Mutating a minibinder against a Pseudomonas KfrB domain-containing protein

Target, the KfrB domain-containing protein: MKGYLPSVLMKPERSLKICVLNGSRQIEMVIDGQWVCLEVKPEAGLPRGIYQLADAKDPTQTRESAAYSSAIVHVNDRHVWQFSDDGIVKHARSLFKGEPKVGQPYDVSYEGGRGIAVDVPQQERAKHRVHTPESGLSLGR

Starting binder, 76 residues: GKEYEIEALIEPAEEDGKPVLAVRVDAKELAAIFPIPLKKEKVSVIYRGRRYRLVEYKVNEKGELVTVVMLFKLKQ

In silico complex, binder last:
Amino acid sequence: MKGYLPSVLMKPERSLKICVLNGSRQIEMVIDGQWVCLEVKPEAGLPRGIYQLADAKDPTQTRESAAYSSAIVHVNDRHVWQFSDDGIVKHARSLFKGEPKVGQPYDVSYEGGRGIAVDVPQQERAKHRVHTPESGLSLGR
Amino acid sequence: GKEYEIEALIEPAEEDGKPVLAVRVDAKELAAIFPIPLKKEKVSVIYRGRRYRLVEYKVNEKGELVTVVMLFKLKQ
Repeated sequence: MKGYLPSVLMKPERSLKICVLNGSRQIEMVIDGQWVCLEVKPEAGLPRGIYQLADAKDPTQTRESAAYSSAIVHVNDRHVWQFSDDGIVKHARSLFKGEPKVGQPYDVSYEGGRGIAVDVPQQERAKHRVHTPESGLSLGR
Repeated sequence: GKEYEIEALIEPAEEDGKPVLAVRVDAKELAAIFPIPLKKEKVSVIYRGRRYRLVEYKVNEKGELVTVVMLFKLKQ
């Protein structure tokens, strides 16, 4: 069956997206102009939603320093995608020494557009914050 | 008709200047409400106070049935 979705919901050939629903995450790719499910995996603690990896920012495209500290969205042999305050950021897989895991937070820094090697997750630091927001919301002041 | 609540991922969009929705749901949850294959005339959704009619859908069958992605168009 040919694609039926509006063109505005499509992305270039081989673009990726992650769809998290009902405890599962689907890894989808554009193949021959259609979203095709490649894999189905556990949600790994990711929030429900649709994550368009084609829209990820690449910190090496600027000369600015940057720091990221959120959870990993997706990993393949070339890249690691991570949540950020204003979307999703894409890192070279080679920046990470170990095997980054989806759902785990990492500290990733760039100095003048050059990424600093990432060794370990921030797992130990994240554990001492015991704040469980209602329906995923944090209570603020 | 009866109204049912189902967990969904909704992508609002436009086609030829007209509002449409792409709606992704769990296939087993949908099948508990409507037999698959769906009868398009019997499926609609209310989104932000407006009714949309089912136009087309695709069942994702990677391994087991996982999701159904439905395209709805605004009902005039």

The site spans target strands carrying Cys19, Leu21, Gln26, Glu28, Cys37, Val40 and Ile50, the loop residues Asn22 and Arg48, and an N-terminal stretch with Tyr4, Pro6 and Leu9. The binder meets it mostly through its own strands. All structures and binding outcomes here are in silico predictions, with nothing measured. Each mutant is built on the current lead, initially the starting binder.

The first mutant is D26N/E56T/K58S/K62N. Binder Asp26 hydrogen-bonds to target Asn22; on binder strand 4, Glu56 and Lys58 rest on target Tyr4, and Lys62 on target Cys37 and Val40. The set likely disfavors complex formation. No reliable pose emerges, so the loss cannot be traced to any one mutation.

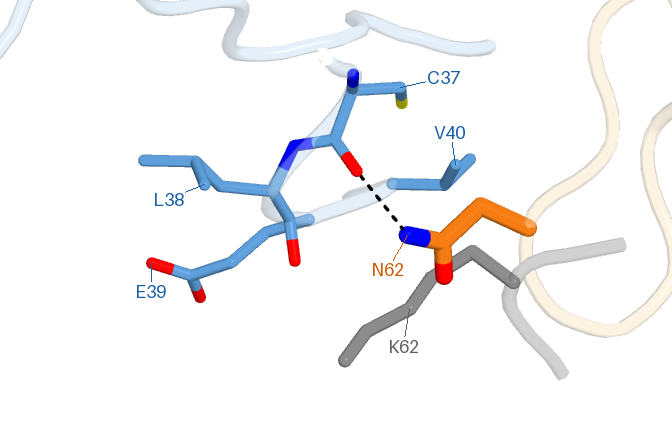
K62N, with the old side chain gray, the new one orange, and target Cys37, Leu38, Glu39 and Val40 blue. The close-ups each come from a single predicted structure, whose polar contacts are dashed; a bond that most other predictions lack is treated as absent in the text.

E14N/V20Y changes binder Glu14 on strand 1, which grazes target Pro6 and Val8, and Val20 on strand 2, which sits against target Pro6. Checked in silico, it looks like a large downgrade. The binder has no dependable placement, and the two effects cannot be separated.

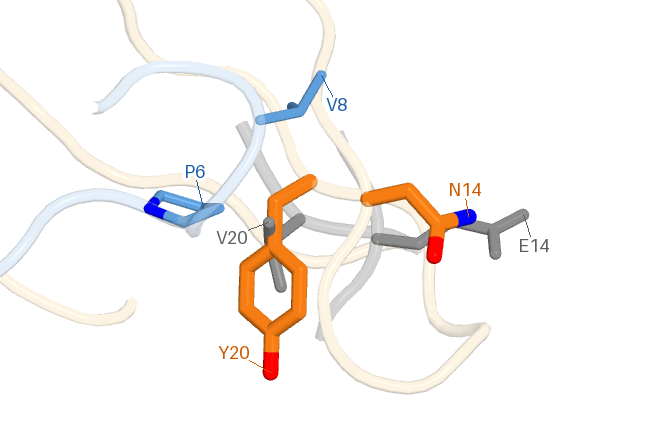
E14N and V20Y beside target Pro6 and Val8.

In E15L/V20Y/R50K/T67I, binder Glu15 and Val20 start out near target Pro6, Arg50 has no lasting contact, and Thr67 on strand 5 hydrogen-bonds to target Gln26. Against the current lead, this variant loses heavily on predicted affinity. Its pose is uncertain. Isoleucine lacks threonine's hydroxyl, which may be part of the cost.

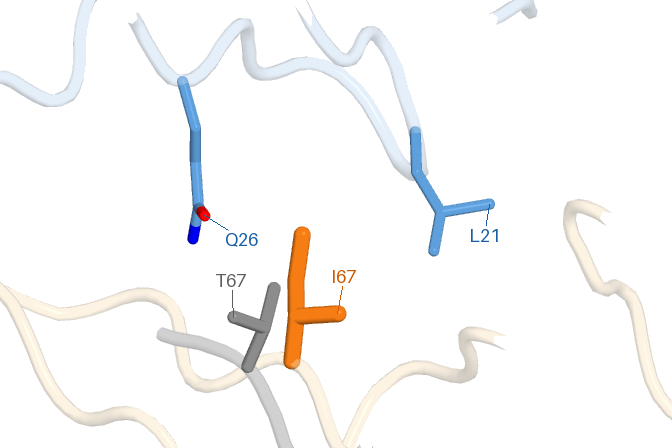
T67I with target Leu21 and Gln26.

K2R/A8S/N60M/K62F alters binder Lys2, without a steady partner; Ala8, brushing target Leu21; Asn60, brushing target Gln26 and Glu28; and Lys62, on target Cys37 and Val40. With these mutations, the modelled binder appears to bind about as tightly, and the lead stays. Binder Phe62 covers target Cys37 through Val40 and Ser8 meets target Leu137, while binder Glu29 replaces Asp26 in bonding to target Asn22. An aromatic ring seems tolerable at position 62, at least in this company.

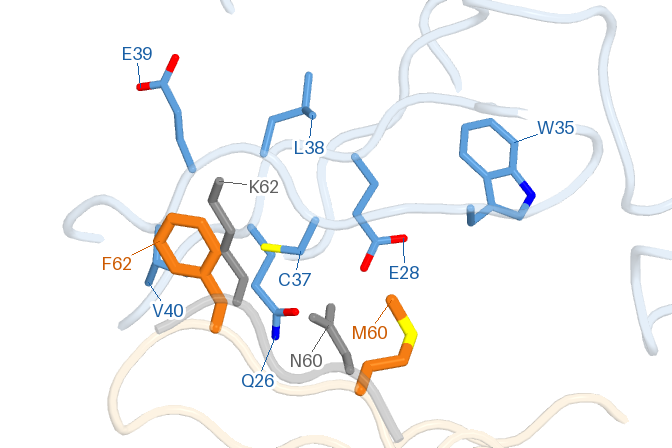
K62F and N60M near target Gln26, Glu28, Trp35 and Cys37 through Val40.

P19D/D26N/N60I/E61K changes binder Pro19 and Glu61, both without steady contacts, along with Asp26, bonded to target Asn22, and Asn60, at the edge of target Gln26 and Glu28. This variant gains predicted affinity and becomes the current lead. Binder Asn26 only skims target Asn22, which now hydrogen-bonds to binder Glu7 and Glu29, and binder Leu9 adds target Cys19. The new side chains touch little themselves, so the benefit may be indirect.

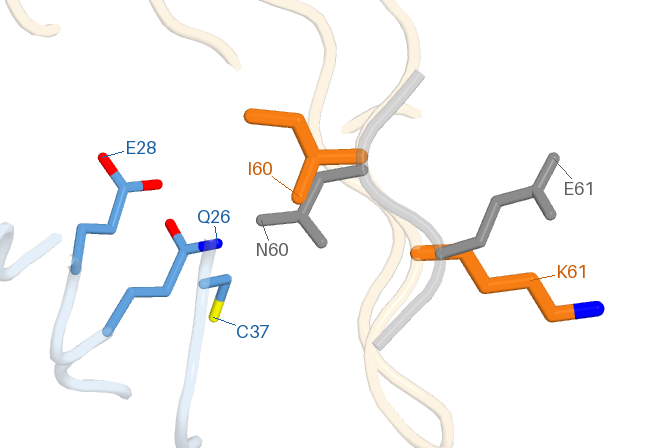
N60I and E61K with target Gln26, Glu28 and Cys37.

Y4R/E7F falls in the binder's N-terminal loop. Tyr4 pairs backbone to backbone with target Leu139, and Glu7 bonds to target Asn22 and forms a salt bridge with target Arg48. When the pair is introduced, the predicted complex is much weaker. No trustworthy pose remains. Phenylalanine cannot supply glutamate's charge pairing, a plausible cause, though Y4R may contribute.

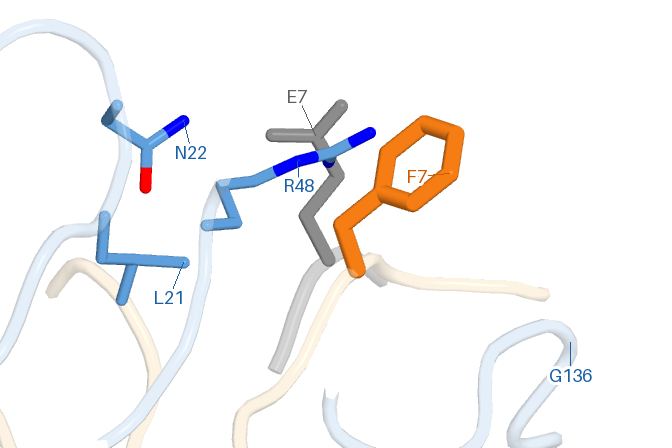
E7F among target Leu21, Asn22, Arg48 and Gly136.

Y52F removes the hydroxyl from binder Tyr52, a strand 4 residue with no persistent target contact. It likely leaves complex formation unaffected and is not kept. Phe52 also stays off the interface, which probably explains the indifference.

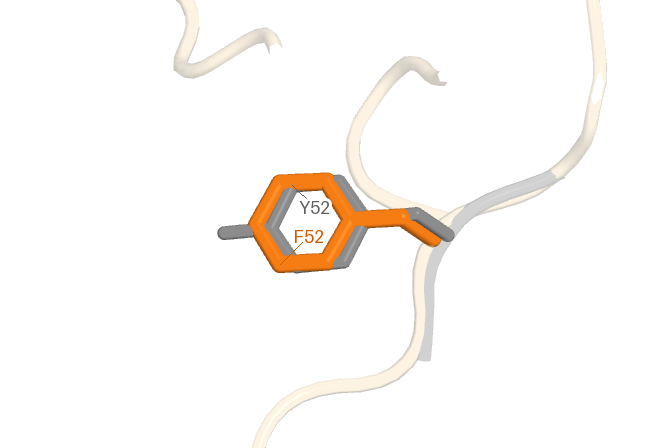
Y52F, with no target residue close enough to draw.

D19P/N26D restores two starting residues on binder strand 2, where Asp19 has no regular partner and Asn26 lightly touches target Leu21 and Asn22. Checked in silico, it looks like a downgrade. Binder Asp26 recovers its hydrogen bond to target Asn22 while binder Glu7 loses its own. At least one of Asp19 and Asn26 therefore seems useful to the lead, perhaps by leaving that target amide available to Glu7.

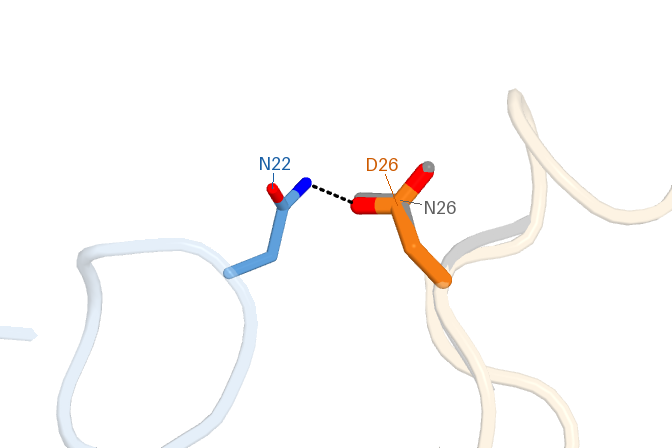
N26D next to target Asn22.

Y4N/E7I/K58D/L65I revisits binder Tyr4, paired with target Leu139, and Glu7, engaged with target Asn22 and Arg48. It also changes binder Lys58, contacting target Tyr4 and Gln34, and Leu65, lying on target Gln26 and Val40. Against the current lead, the variant loses by a wide margin on computed affinity. The binder cannot be placed reliably. Loss of the Glu7 salt bridge is again one suspect among several.

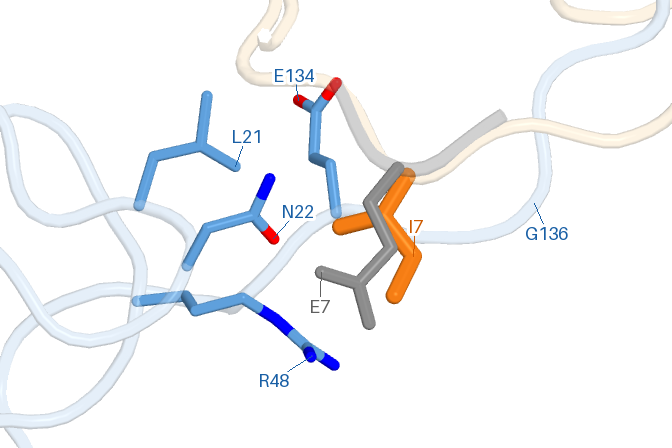
E7I with target Leu21, Asn22, Arg48, Glu134 and Gly136.

L65G removes the side chain of binder Leu65, which reaches from strand 5 to target Gln26 and Val40. With L65G, the binder is predicted to bind far less tightly. Gly65 holds no steady contact, and a new backbone bond from binder Lys2 to target Arg141 does not compensate. The leucine's nonpolar bulk probably matters, and glycine may also loosen the strand.

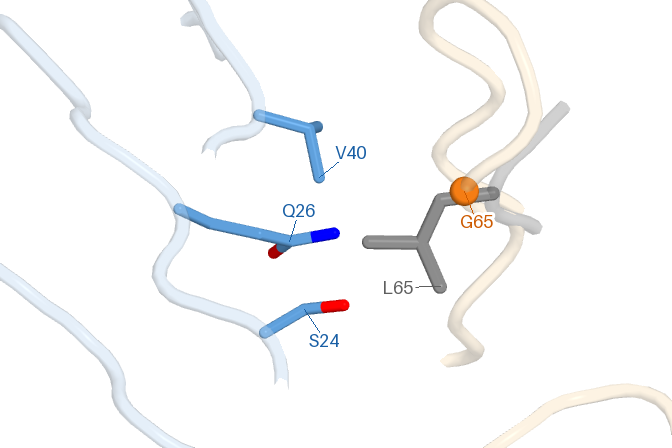
L65G opposite target Ser24, Gln26 and Val40.

L9E changes binder Leu9 on strand 1, nestled among target Cys19, Leu21, Arg48, Gly49 and Ile50. The variant loses a great deal of predicted affinity. No convincing pose is found. Burying a carboxylate in this largely hydrophobic patch is probably too costly, even with an arginine nearby.

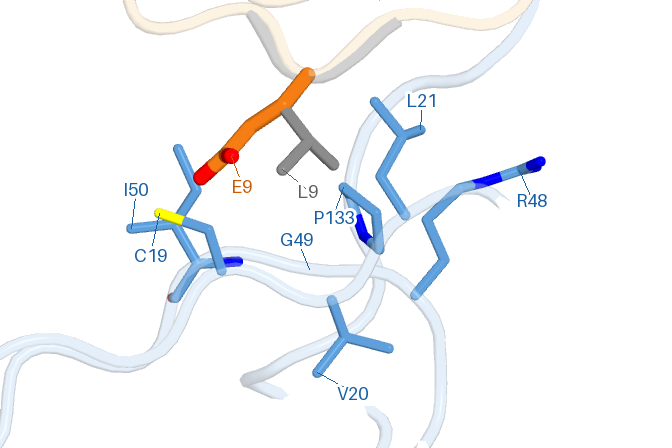
L9E laid onto the earlier design's pose, with target Cys19, Leu21, Arg48, Gly49 and Ile50.

K2Y/E15M/E29D/L65V involves binder Lys2, grazing the target's C-terminus; Glu15, on target Pro6; Glu29 in helix 1, bonded to target Asn22; and Leu65, on target Gln26 and Val40. When these are introduced, the computed complex is weaker. Binder Asp29 keeps the hydrogen bond, but Tyr2 and Met15 make less contact, and Val65 retains only target Val40. Shorter reach at position 65 would fit the glycine result, though it is not isolated here.

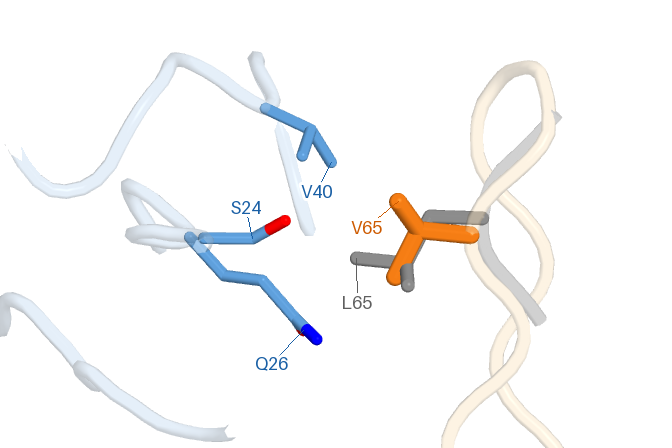
L65V facing target Ser24, Gln26 and Val40.

E7Y/V23F/R24D/E56V replaces binder Glu7, the partner of target Arg48; Val23, on target Leu137; Glu56, on target Tyr4; and Arg24. From strand 2, that arginine lies on target Cys19, bonds to Gln26 and pairs with Glu28, though close to the target's positive Lys17. The set likely disfavors complex formation strongly. The pose is unresolved, but two salt bridges are presumably gone, and binder Asp24 could repel target Glu28.

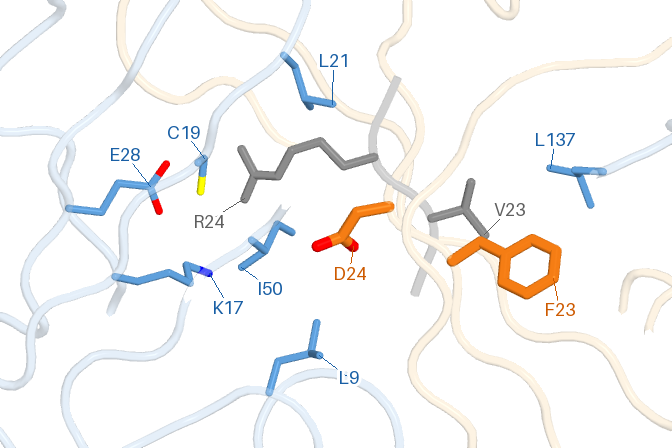
R24D and V23F with target Lys17, Cys19, Glu28 and Leu137 among the residues drawn.

K2F/E11K changes binder Lys2, loosely beside the target's C-terminus, and Glu11 on strand 1, against target Leu9 and Ile50. Checked in silico, it looks like a major downgrade. There is no reliable pose to inspect. Reversing the charge near target Lys17 might cause repulsion, although K2F cannot be excluded.

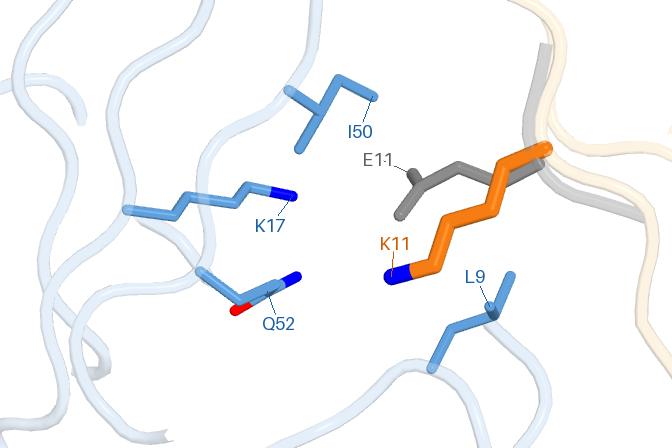
E11K laid onto the earlier design's pose, with target Leu9, Lys17, Ile50 and Gln52.

A13E changes binder Ala13 on strand 1, whose methyl group sits against target Pro6 and Leu9. Against the current lead, the variant loses badly on predicted affinity. Glu13 gives up both contacts and lies on target Val8 instead. A long, charged side chain seems a poor fit for this small nonpolar spot.

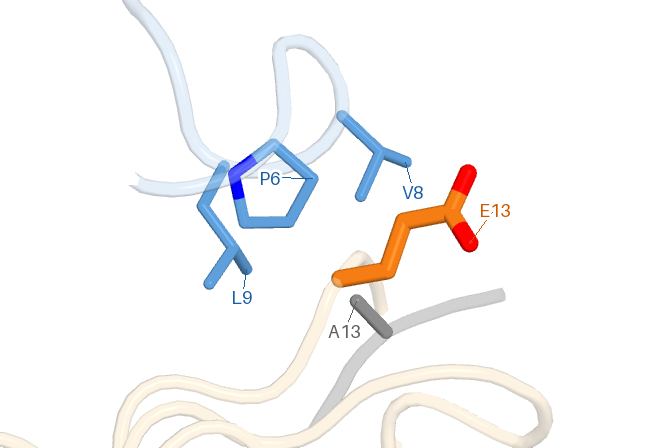
A13E beside target Pro6, Val8 and Leu9.

A8S/V20Y alters binder Ala8, a loop residue skimming target Leu21, Glu134 and Leu137, and binder Val20, on target Pro6. With this pair, the modelled binder appears to bind more tightly, and it becomes the current lead. Binder Tyr20 contacts target Met1 as well as Pro6, Ser8 makes only glancing contacts, and binder Glu15 gains a hydrogen bond to target Ser7. Aromatic rings often stack well on proline, but neither mutation is isolated. Both earlier V20Y mutants also changed binder Glu14 or Glu15, so their losses may reflect the accompanying mutations or the absence of Ser8.

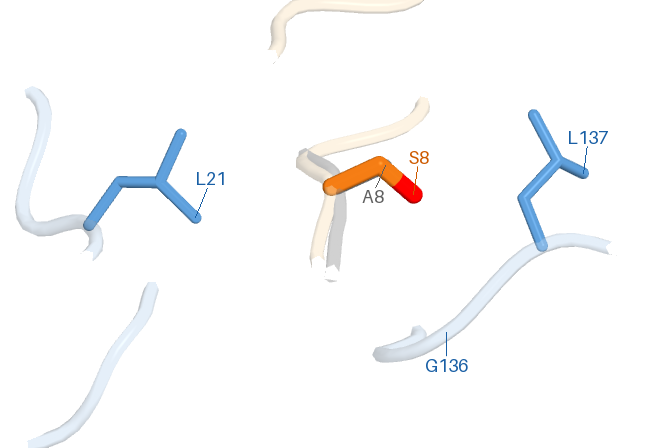
A8S near target Leu21, Gly136 and Leu137.

G63A adds a methyl group to binder Gly63, in the loop between strands 4 and 5, which has no consistent target contact. The variant gains predicted affinity and takes over as the current lead. Ala63 also stays clear of the target. Elsewhere, binder Thr67 settles against target Gln26, while binder Glu7 and Lys58 lose contacts with target Leu21 and Gln34, respectively. These shifts do not clearly explain the gain; a stiffer loop is one possibility.

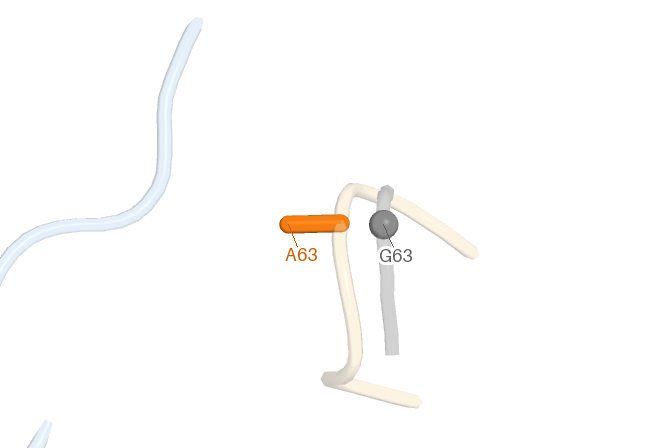
G63A, with no target residue within drawing range.

E14N/E56S/I60N/K62M changes three lightly engaged binder residues: Glu14 by target Val8, Glu56 by target Tyr4, and Ile60 by target Gln26, Glu28 and Cys37. Binder Lys62 lies along target Cys37, Leu38 and Val40 and bonds to the Leu38 backbone. When the set is introduced, the predicted complex is much weaker. Binder Met62 keeps the packing without the hydrogen bond, Asn60 disengages, and Thr67 loses its hold on target Gln26. Those losses may together account for the drop.

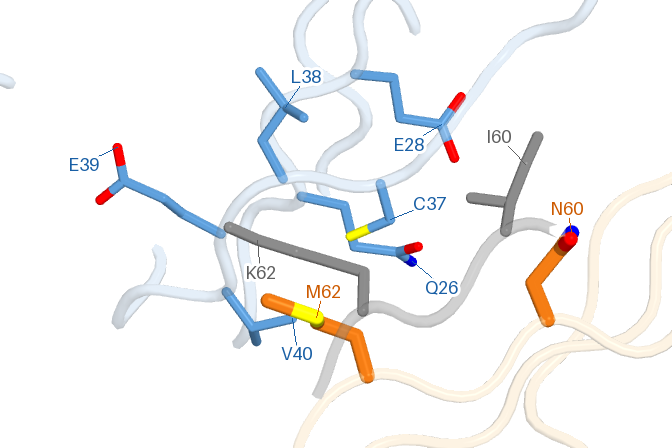
K62M and I60N with target Gln26, Glu28 and Cys37 through Val40.

The best design overall carries A8S/P19D/V20Y/D26N/N60I/E61K/G63A. It is predicted to bind far better than the start, with a confidently modelled interface.

Final binder: GKEYEIESLIEPAEEDGKDYLAVRVNAKELAAIFPIPLKKEKVSVIYRGRRYRLVEYKVIKKAELVTVVMLFKLKQ

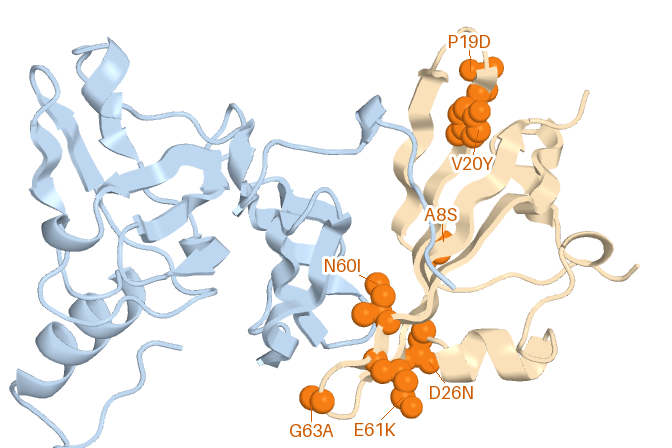
The whole final complex, target pale blue and binder pale orange, with side chains that differ from the start as orange spheres.

The predictions favor nonpolar side chains at three binder positions tested singly: Leu9 in the patch around target Cys19, Leu21 and Ile50, a small Ala13 against target Leu9, and a full-sized Leu65 over target Gln26 and Val40. Glutamate at 9 or 13 and glycine at 65 are strongly disfavored.

Around these, the favored design keeps a polar network, though the evidence comes from combined mutations. Binder Glu7 and Arg24 form salt bridges with target Arg48 and Glu28. Binder Glu15, Glu29, Lys62 and Thr67 hydrogen-bond to target Ser7, Asn22, the Leu38 backbone and Gln26, respectively. Binder Glu11 lies on target Leu9 and Ile50, and binder Tyr20 and Leu71 cover target Pro6, with the tyrosine's value depending on context. The predictions argue against removing the acid at binder position 7 or reversing the charge at 11 or 24, and just off the interface they prefer alanine to glycine at 63.